# A nanobody against the helical surface of ZapA

A tyrosine stands in the middle of a helical surface of ZapA, a cell division protein from Cytophagia, with charged side chains nearby and a patch of methionine and leucine to one side. A nanobody directed at this surface was varied by scripted substitutions, each design being made from the best so far, the incumbent, and compared with it. All structures were modelled, and every effect on binding is a prediction drawn from them.

Target sequence: MSQKLPCNIILGIQALALKVQPEEEFCVRKAAKLVNELVKYYEKKTNQTDPGTVMAMVALDLAMCGIKFDNELDEHLHQTQTKNSELLELINSFSN

Starting nanobody: QVKLQQSGGGLVQPGGSLRLSCAASESISSFRAMGWYRQAPGNQRELVATILSFGLANYADSVKGRFTISRDNAKNTVYLQMNNLEPGDTAVYYCNLDRMVAGGDSEDYWGQGTQVTVSS

This is the structural model for those sequences.
Amino acid sequence: MSQKLPCNIILGIQALALKVQPEEEFCVRKAAKLVNELVKYYEKKTNQTDPGTVMAMVALDLAMCGIKFDNELDEHLHQTQTKNSELLELINSFSN
Amino acid sequence: QVKLQQSGGGLVQPGGSLRLSCAASESISSFRAMGWYRQAPGNQRELVATILSFGLANYADSVKGRFTISRDNAKNTVYLQMNNLEPGDTAVYYCNLDRMVAGGDSEDYWGQGTQVTVSS
């Protein structure tokens, strides 16, 4: 059983003490960095300093990005399947 | 690269209304924040209003209830409706579109500026 690593991060003003699998540590730290960059960005763009309000903006931004990414993946898979079917039909038309 | 073309503005009496427009040469849906800033002579440029890509609008205290920021993604245009104008609103108004860059900073694009003058 692999040993979990301590991973202490700060999101805005909130500290979190985590224990993570070694393969997760890079992603967790990079995610924390992104969250804090978005906090800085939205504080500046809205002149809002309330930590809860800014974090709500950050959460919405990231959730929308995740949903848009999922929709784009579904569209790409559909387009790829359609193109693959068209290519297979073309290839099969030559075999006869 | 991104070009912003402003229109509207001019001279108006106190209590009057104006609508500013800012047309972008690219889709405005690709920007995280859109906004209006103003600069009066001898002052620094100050934030008037912003609208975030997900629709949240924010206003300077001095314009709340009088100004409304909006956008039309189909026309790639950002608007500022200014009602109940006061002499203190006299300034050059600039539209701004931006994207976040590394470190939480912004890559800003600015319009050419539009004079608004409120005089009795």
């Amino acid at each position: 059983m692999s040993q979990k690593l301590p991973c202490n991060i700060i999101l805005g003003i909130q500290a979190l003490a985590l224990k993570v699998q070694p393969e997760e540590e890079f992603c967790v730290r990079k995610a924390a960095k992104l969250v804090n960059e978005l906090v800085k960005y939205y504080e500046k763009k809205t002149n809002q300093t309330d930590p809860g309000t800014v974090m709500a903006m950050v959460a919405l931004d990231l959730a929308m990005c995740g949903i848009k990414f999922d929709n784009e993946l579904d569209e790409h898979l559909h387009q790829t399947q359609t193109k693959n079917s068209e290519l297979l039909e073309l290839i099969n038309s030559f075999s006869n | 690269q991104v070009k912003l073309q402003q229109s509207g503005g001019g001279l108006v009496q106190p209590g009057g209304s104006l609508r500013l427009s800012c047309a972008a040469s690219e889709s405005i849906s690709s920007f995280r924040a859109m906004g209006w800033y103003r600069q009066a002579p001898g002052n620094q440029r100050e934030l008037v209003a912003t609208i975030l890509s997900f629709g949240l609008a924010n206003y300077a205290d001095s314009v709340k209830g009088r100004f409304t920021i909006s956008r039309d993604n189909a026309k790639n245009t950002v608007y500022l409706q200014m009602n109940n104008l006061e002499p203190g609103d006299t300034a050059v108004y600039y539209c701004n579109l931006d994207r976040m860059v590394a470190g939480g900073d912004s890559e800003d694009y600015w319009g050419q500026g539009t004079q608004v003058t409120v005089s009795s």

Residues are numbered sequentially along each chain, without an antibody numbering scheme. Substituted residues always belong to the nanobody, and the partners they contact belong to ZapA.

## The loops around ZapA's Y41

The first design combined R32->L in CDR1, F54->L in CDR2 and S106->Q in CDR3. R32 had lain against the target's Y41 and formed a salt bridge with D61, F54 had covered Y42, M57, L60 and M64, and S106 had touched Y41. Predicted affinity fell sharply. No reliable pose emerged, and with all three loops altered, the loss could not be assigned to one.

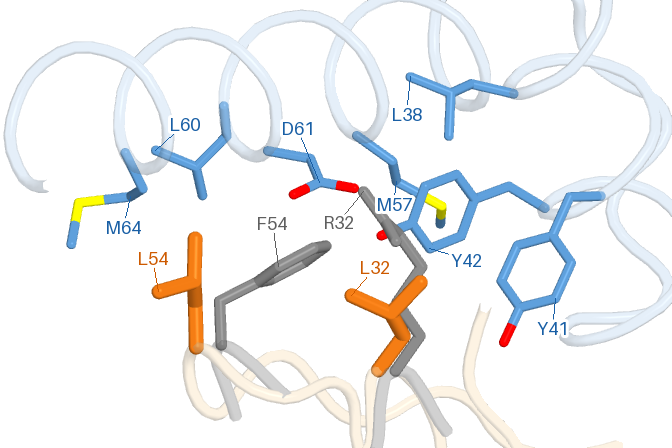
F54->L and R32->L near ZapA's Y41, M57 and D61, with old side chains gray, new ones orange and target residues blue. Each close-up shows one of several predicted models, with close polar atoms joined by dashes; the discussion ignores those that don't recur across predictions.

R32->P replaced the same arginine, alongside G104->I at a CDR3 glycine that grazed E37, K40 and Y41. This design came out far behind in the prediction, without a dependable pose. Proline restricts the backbone and isoleucine lacks glycine's flexibility, so either might have distorted its loop.

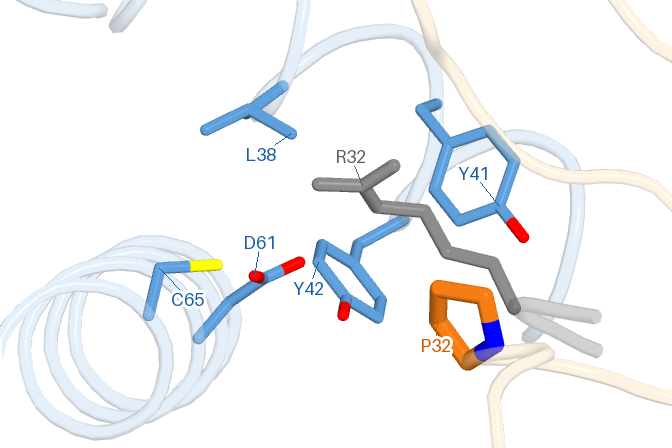
R32->P beside the target's L38, Y41, Y42 and D61.

Next came L52->Y, S106->D and D108->W. L52 in CDR2 had rested on the target's Y42 and T46, while in CDR3 S106 met Y41 and D108 paired with K45. Predicted affinity fell, and the binder's placement became uncertain. Added bulk and the removal of a charge partner for K45 were both plausible causes.

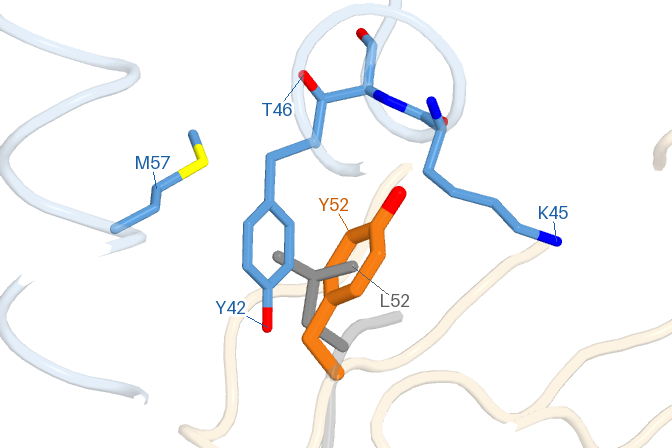
L52->Y with the target's Y42, K45, T46 and M57.

G103->N altered a CDR3 glycine whose backbone hydrogen-bonded to the target's E37 and K40. The prediction was essentially unchanged. Asparagine retained the backbone bond to K40 alone, suggesting that this position had room for a small polar side chain but gained little from it.

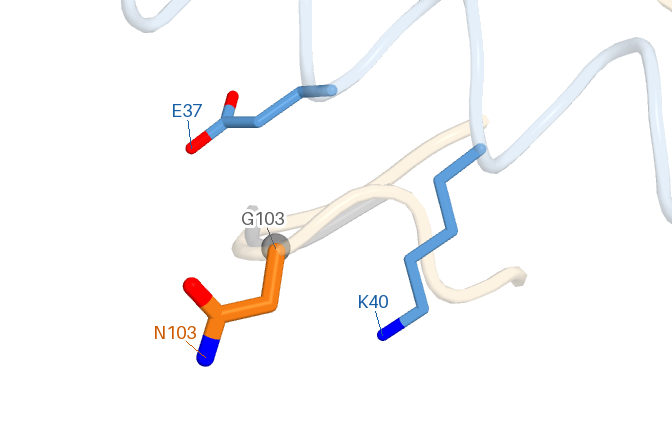
G103->N next to the target's E37 and K40.

R32->K and G103->D then changed both the partner of the target's D61 and that glycine near E37 and K40. The design drew level with the incumbent in the prediction. Lysine preserved the salt bridge and lay against Y41 and Y42, as suited another long, positive side chain. Aspartate kept the backbone bonds, although it brought a like charge close to E37.

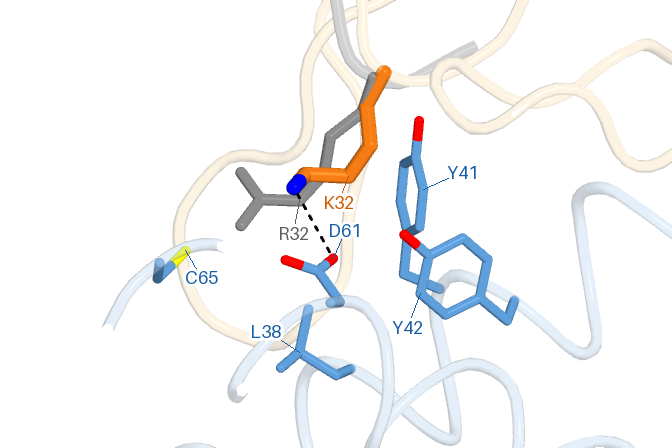
R32->K among the target's Y41, Y42 and D61.

R32->H was paired with F54->I, replacing the arginine at Y41 and D61 and the ring over Y42, M57, L60 and M64. Predicted affinity hardly moved. Histidine touched Y41 without a salt bridge, and isoleucine met M57, L60, D61 and M64. Elsewhere the binder's M100 gained E37, while CDR2 lost its contacts with K45 and T46. The salt bridge thus appeared dispensable, at least in this combination.

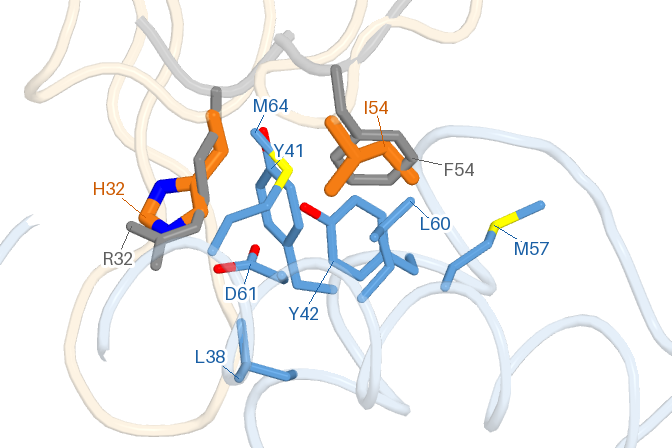
F54->I and R32->H near the target's Y41, M57, L60 and D61.

## The flank at ZapA's K45 and T46

D98->W and S106->W placed large rings in CDR3. D98 had hydrogen-bonded to the target's Y41, formed a salt bridge with K45 and lain against both; S106 had also touched Y41. The pair came out behind in the prediction and gave no trustworthy pose. Tryptophans may have crowded the tyrosine while removing useful polar interactions.

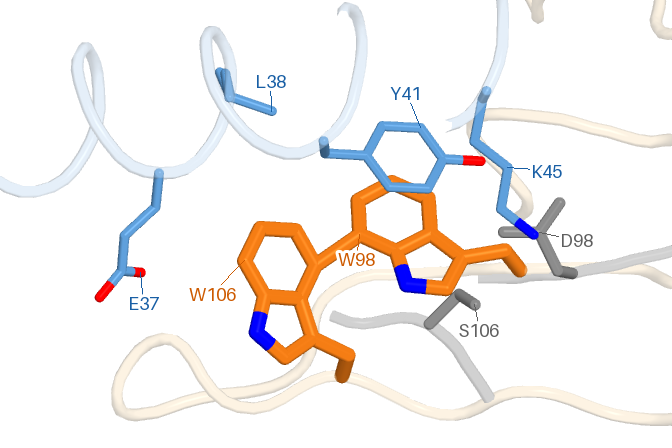
D98->W and S106->W around the target's Y41 and K45.

In CDR2, T50->Q changed a hydrogen-bond partner of the target's K45 backbone, and L56->V shortened a side chain resting on M57. There was no appreciable change in predicted affinity. Glutamine lay against K45 without the bond, and valine made no lasting contact. The binder's L52 and N58 left T46, but R32 gained L38 and M100 gained E37, which may have compensated.

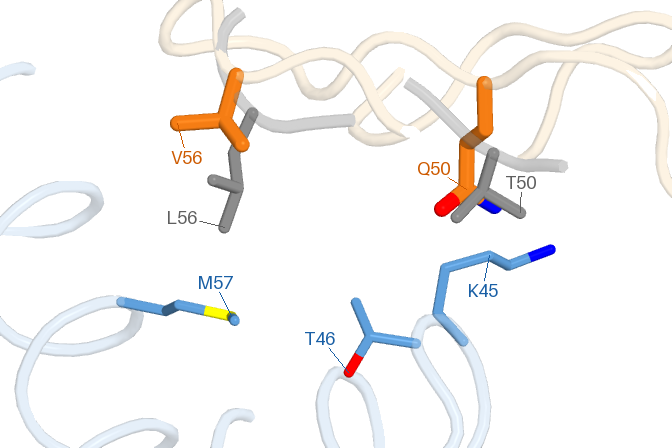
T50->Q and L56->V with the target's K45, T46 and M57.

## The nonpolar patches and the CDR3 tip

F54->N and M100->D put polar groups where phenylalanine had covered the target's Y42, M57, L60 and M64, and where methionine in CDR3 had touched L38 and Y41. Predicted affinity fell steeply, and no pose could be established. Burying an amide or a carboxylate against nonpolar surfaces is costly and probably contributed, although the two effects were not separated.

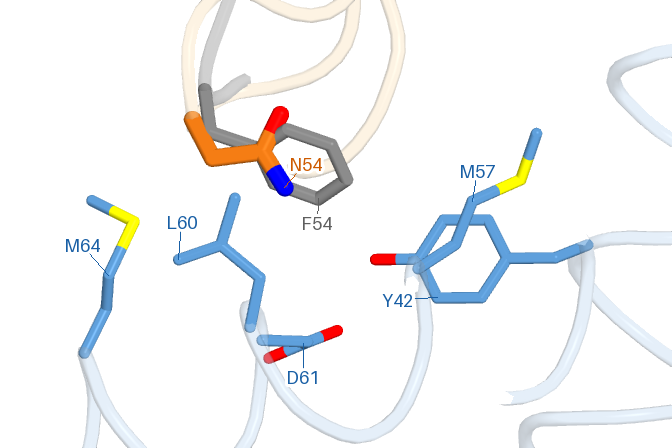
F54->N facing the target's Y42, M57, L60 and M64.

N96->H and G104->P changed CDR3 residues with only glancing contacts, the former with the target's K45 and the latter with E37, K40 and Y41. In the prediction the design came out behind. Its pose was unresolved, and such faint original contacts explained little, though proline could have disturbed the loop's shape.

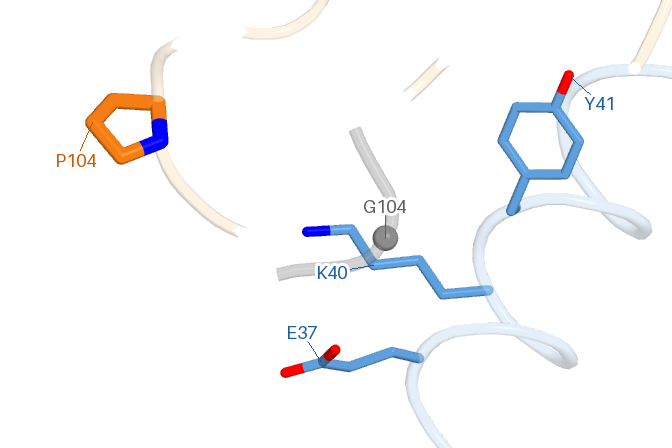
G104->P near the target's E37, K40 and Y41, with the variant laid onto the earlier design's pose.

F54->L, at the patch around the target's M57, was next combined with N58->S, at a CDR2 residue resting on T46. Predicted affinity fell. Leucine touched L60, D61 and M64 but no longer Y42 or M57, and serine only brushed T46. Both smaller side chains seemed to cover less of the target.

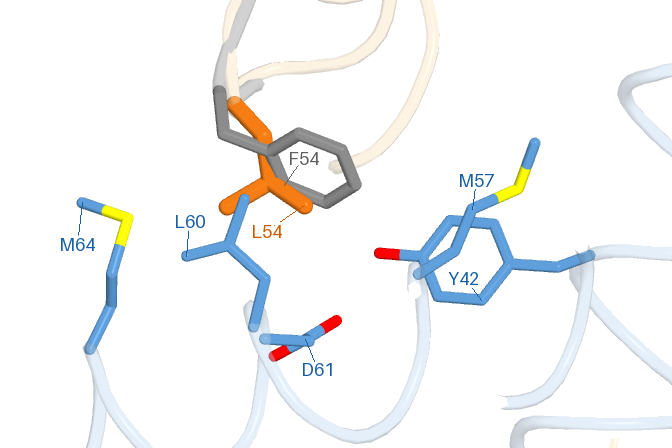
F54->L, from the design with N58->S, beside the target's Y42, M57, L60 and M64.

F54->L was then tested alone, exchanging the ring over Y42, M57, L60 and M64 for a branched chain. It too came out behind in the prediction. Leucine kept M57, L60 and M64 but missed Y42. Since the earlier isoleucine design had also missed Y42 without an overall penalty, side-chain shape may have mattered more than that particular contact.

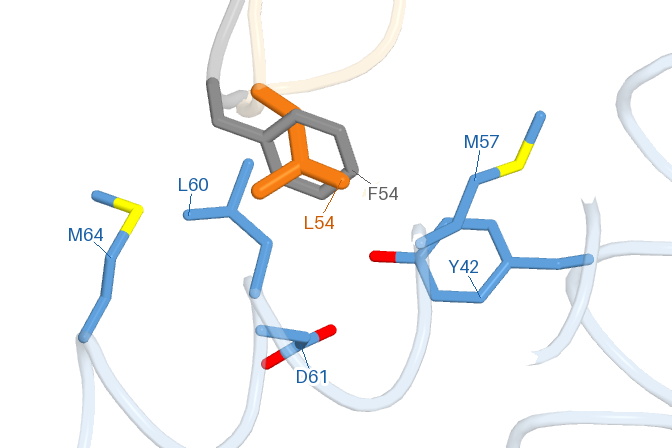
F54->L alone, against the target's Y42, M57, L60 and M64.

F54->I and N58->V revisited the same patch and the contact with the target's T46. Predicted affinity rose, and this design became the incumbent. Isoleucine reached Y42, M57, L60, D61 and M64, while valine stayed on T46, whose methyl group plausibly suited a nonpolar neighbor. The binder's R32 gained L38 and M100 gained E37, although T50 lost its hydrogen bond and L52 left T46. Neither substitution could be credited separately.

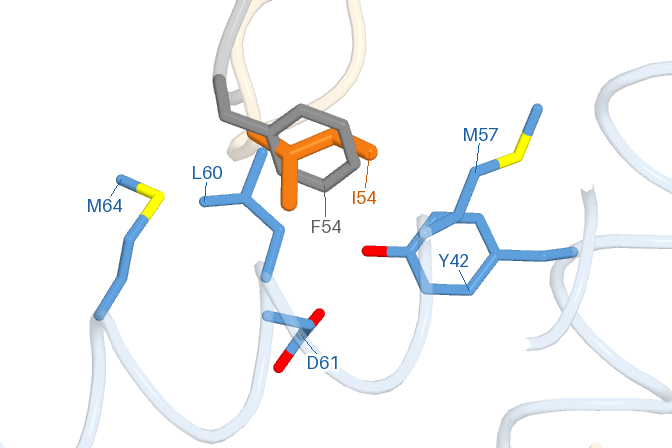
F54->I with the target's Y42, M57, L60, D61 and M64.

On this background, A102->F enlarged a CDR3 residue that had scarcely reached the target's E37. The design came out behind the incumbent in the prediction. The ring lay along K30, K33 and L34, and the binder's R32 pressed against D61, but its D105 lost a salt bridge to the target's K44. That loss may have outweighed the added surface.

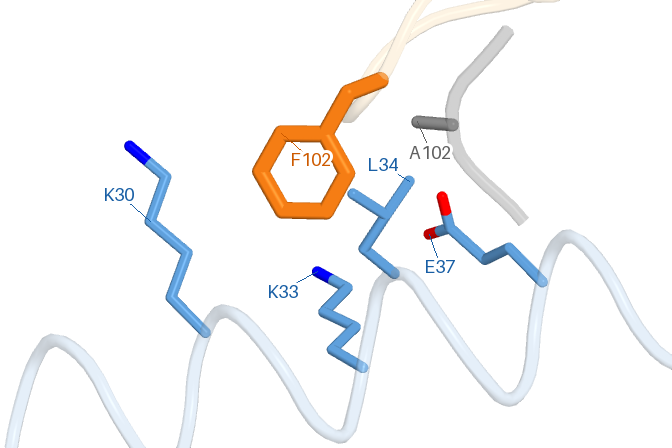
A102->F near the target's K30, K33, L34 and E37, with the old binder laid onto the new pose.

S53->A, G104->E and D108->E all affected marginal contacts. S53 in CDR2 had skimmed the target's Y42, D61 and M64; G104 had skimmed E37, K40, Y41 and K44; and D108 now only brushed K45. A large fall in predicted affinity followed. Alanine just reached M64, neither glutamate held a contact, the binder's I54 left Y42, and the bridge from D105 to K44 disappeared. Replacing G104 may again have strained the loop, this time also placing an acid near E37.

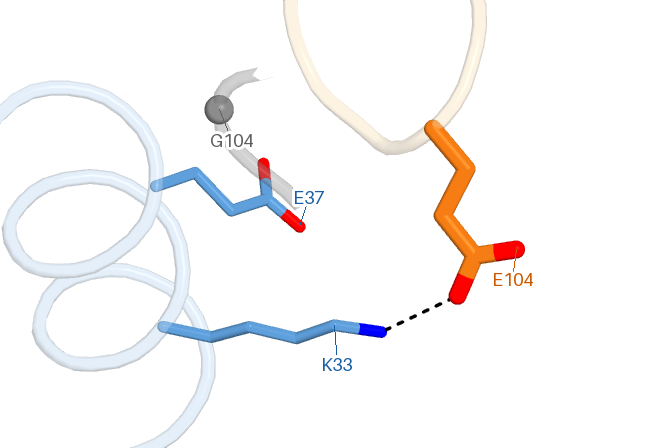
G104->E near the target's K33 and E37, with the old binder laid onto the new pose.

I54->L changed the isoleucine spanning the target's Y42, M57, L60, D61 and M64, while G103->I changed the glycine bonded to E37 and K40. The prediction put this design far behind, with no credible pose. Leucine had already been unfavorable at 54, and a branched nonpolar residue at 103 may have fitted less easily than asparagine or aspartate.

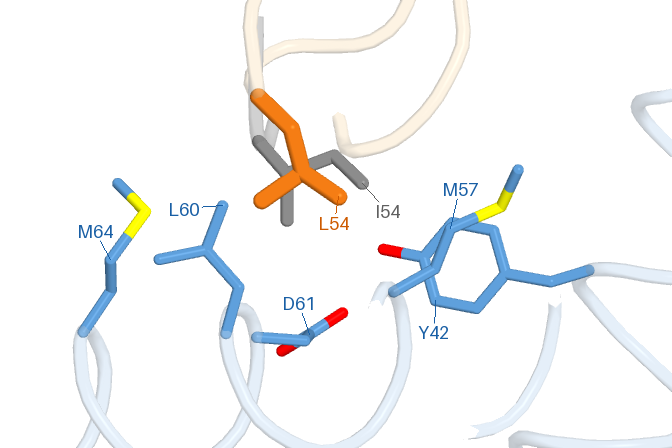
I54->L beside the target's Y42, M57, L60 and M64.

I54->F, D98->S and M100->F were introduced together. I54 had occupied the patch around the target's M57, D98 had bonded to Y41 and paired with K45, and M100 had touched E37, L38 and Y41. The design came out ahead in the prediction and became the incumbent, with N58->V retained. F54 covered Y42, M57, L60 and M64 again. Serine hydrogen-bonded to Y41 and K45, with a further backbone bond to Y41, and F100 extended the packing to L34. The binder's A33 gained Y41, although D105 lost its bridge to K44. Closer polar pairing and broader nonpolar coverage probably helped, but their shares remained unknown.

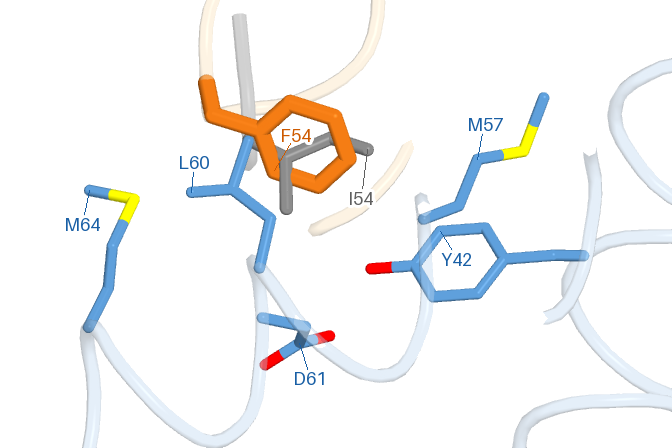
I54->F against the target's Y42, M57, L60 and M64.

A102->F was applied to this incumbent, where alanine still only grazed the target's E37. Predicted affinity rose, and the substitution was kept. The ring lay along L34 and the side chains of K30, K33 and E37, whose methylene groups offer nonpolar surface. The contrast with the earlier attempt showed a dependence on background: F100 may have supported the new ring, and the bridge to K44 was no longer there to lose.

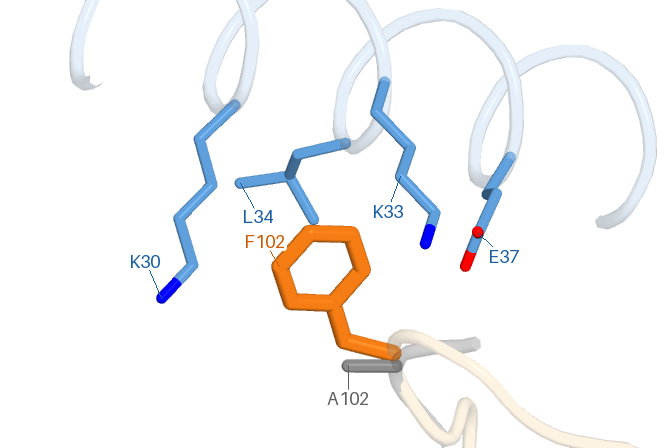
A102->F along the target's K30, K33, L34 and E37.

## The interface as a whole

This last design was the best overall, carrying N58->V, D98->S, M100->F and A102->F. It came out far ahead of the starting nanobody in the prediction, although its modelled interface was only moderately confident.

Final nanobody: QVKLQQSGGGLVQPGGSLRLSCAASESISSFRAMGWYRQAPGNQRELVATILSFGLAVYADSVKGRFTISRDNAKNTVYLQMNNLEPGDTAVYYCNLSRFVFGGDSEDYWGQGTQVTVSS

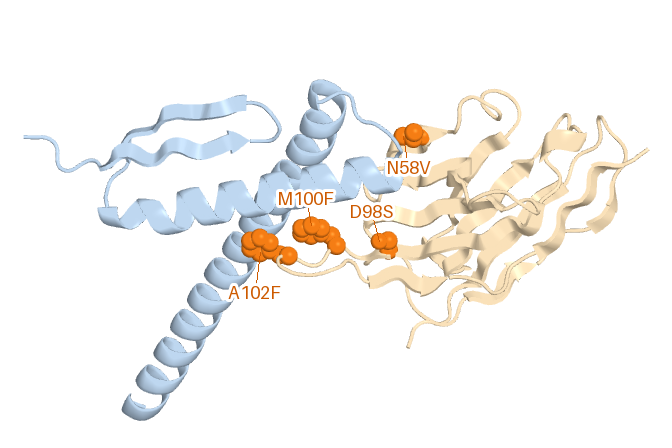
The final complex, with ZapA pale blue, the nanobody pale orange and side chains that differ from the start as orange spheres.

The predictions favored a binder that enclosed ZapA's Y41 with R32, A33, S98, F100 and S106 and supplied polar partners to K45 through T50, N96, S98 and D108. On one side, aromatic rings at binder positions 100 and 102 covered the target helix from K30 to Y41, the ring at 102 helping only in the background that included S98 and F100. On the other, the patch at ZapA's M57 and L60 suited phenylalanine or isoleucine at 54, with nonpolar L52, L56 and V58 extending the contact toward T46. Arginine or lysine at 32 complemented the target's D61, though histidine was tolerated in one combination, and position 103 accepted small polar residues.

The clearest substitution to avoid was leucine at 54. On the weaker evidence of combined changes, the predictions also disfavored polar residues at 54 and 100, tryptophans beside ZapA's Y41 and K45, leucine or proline at 32, isoleucine at 103, and replacement of the binder's G104.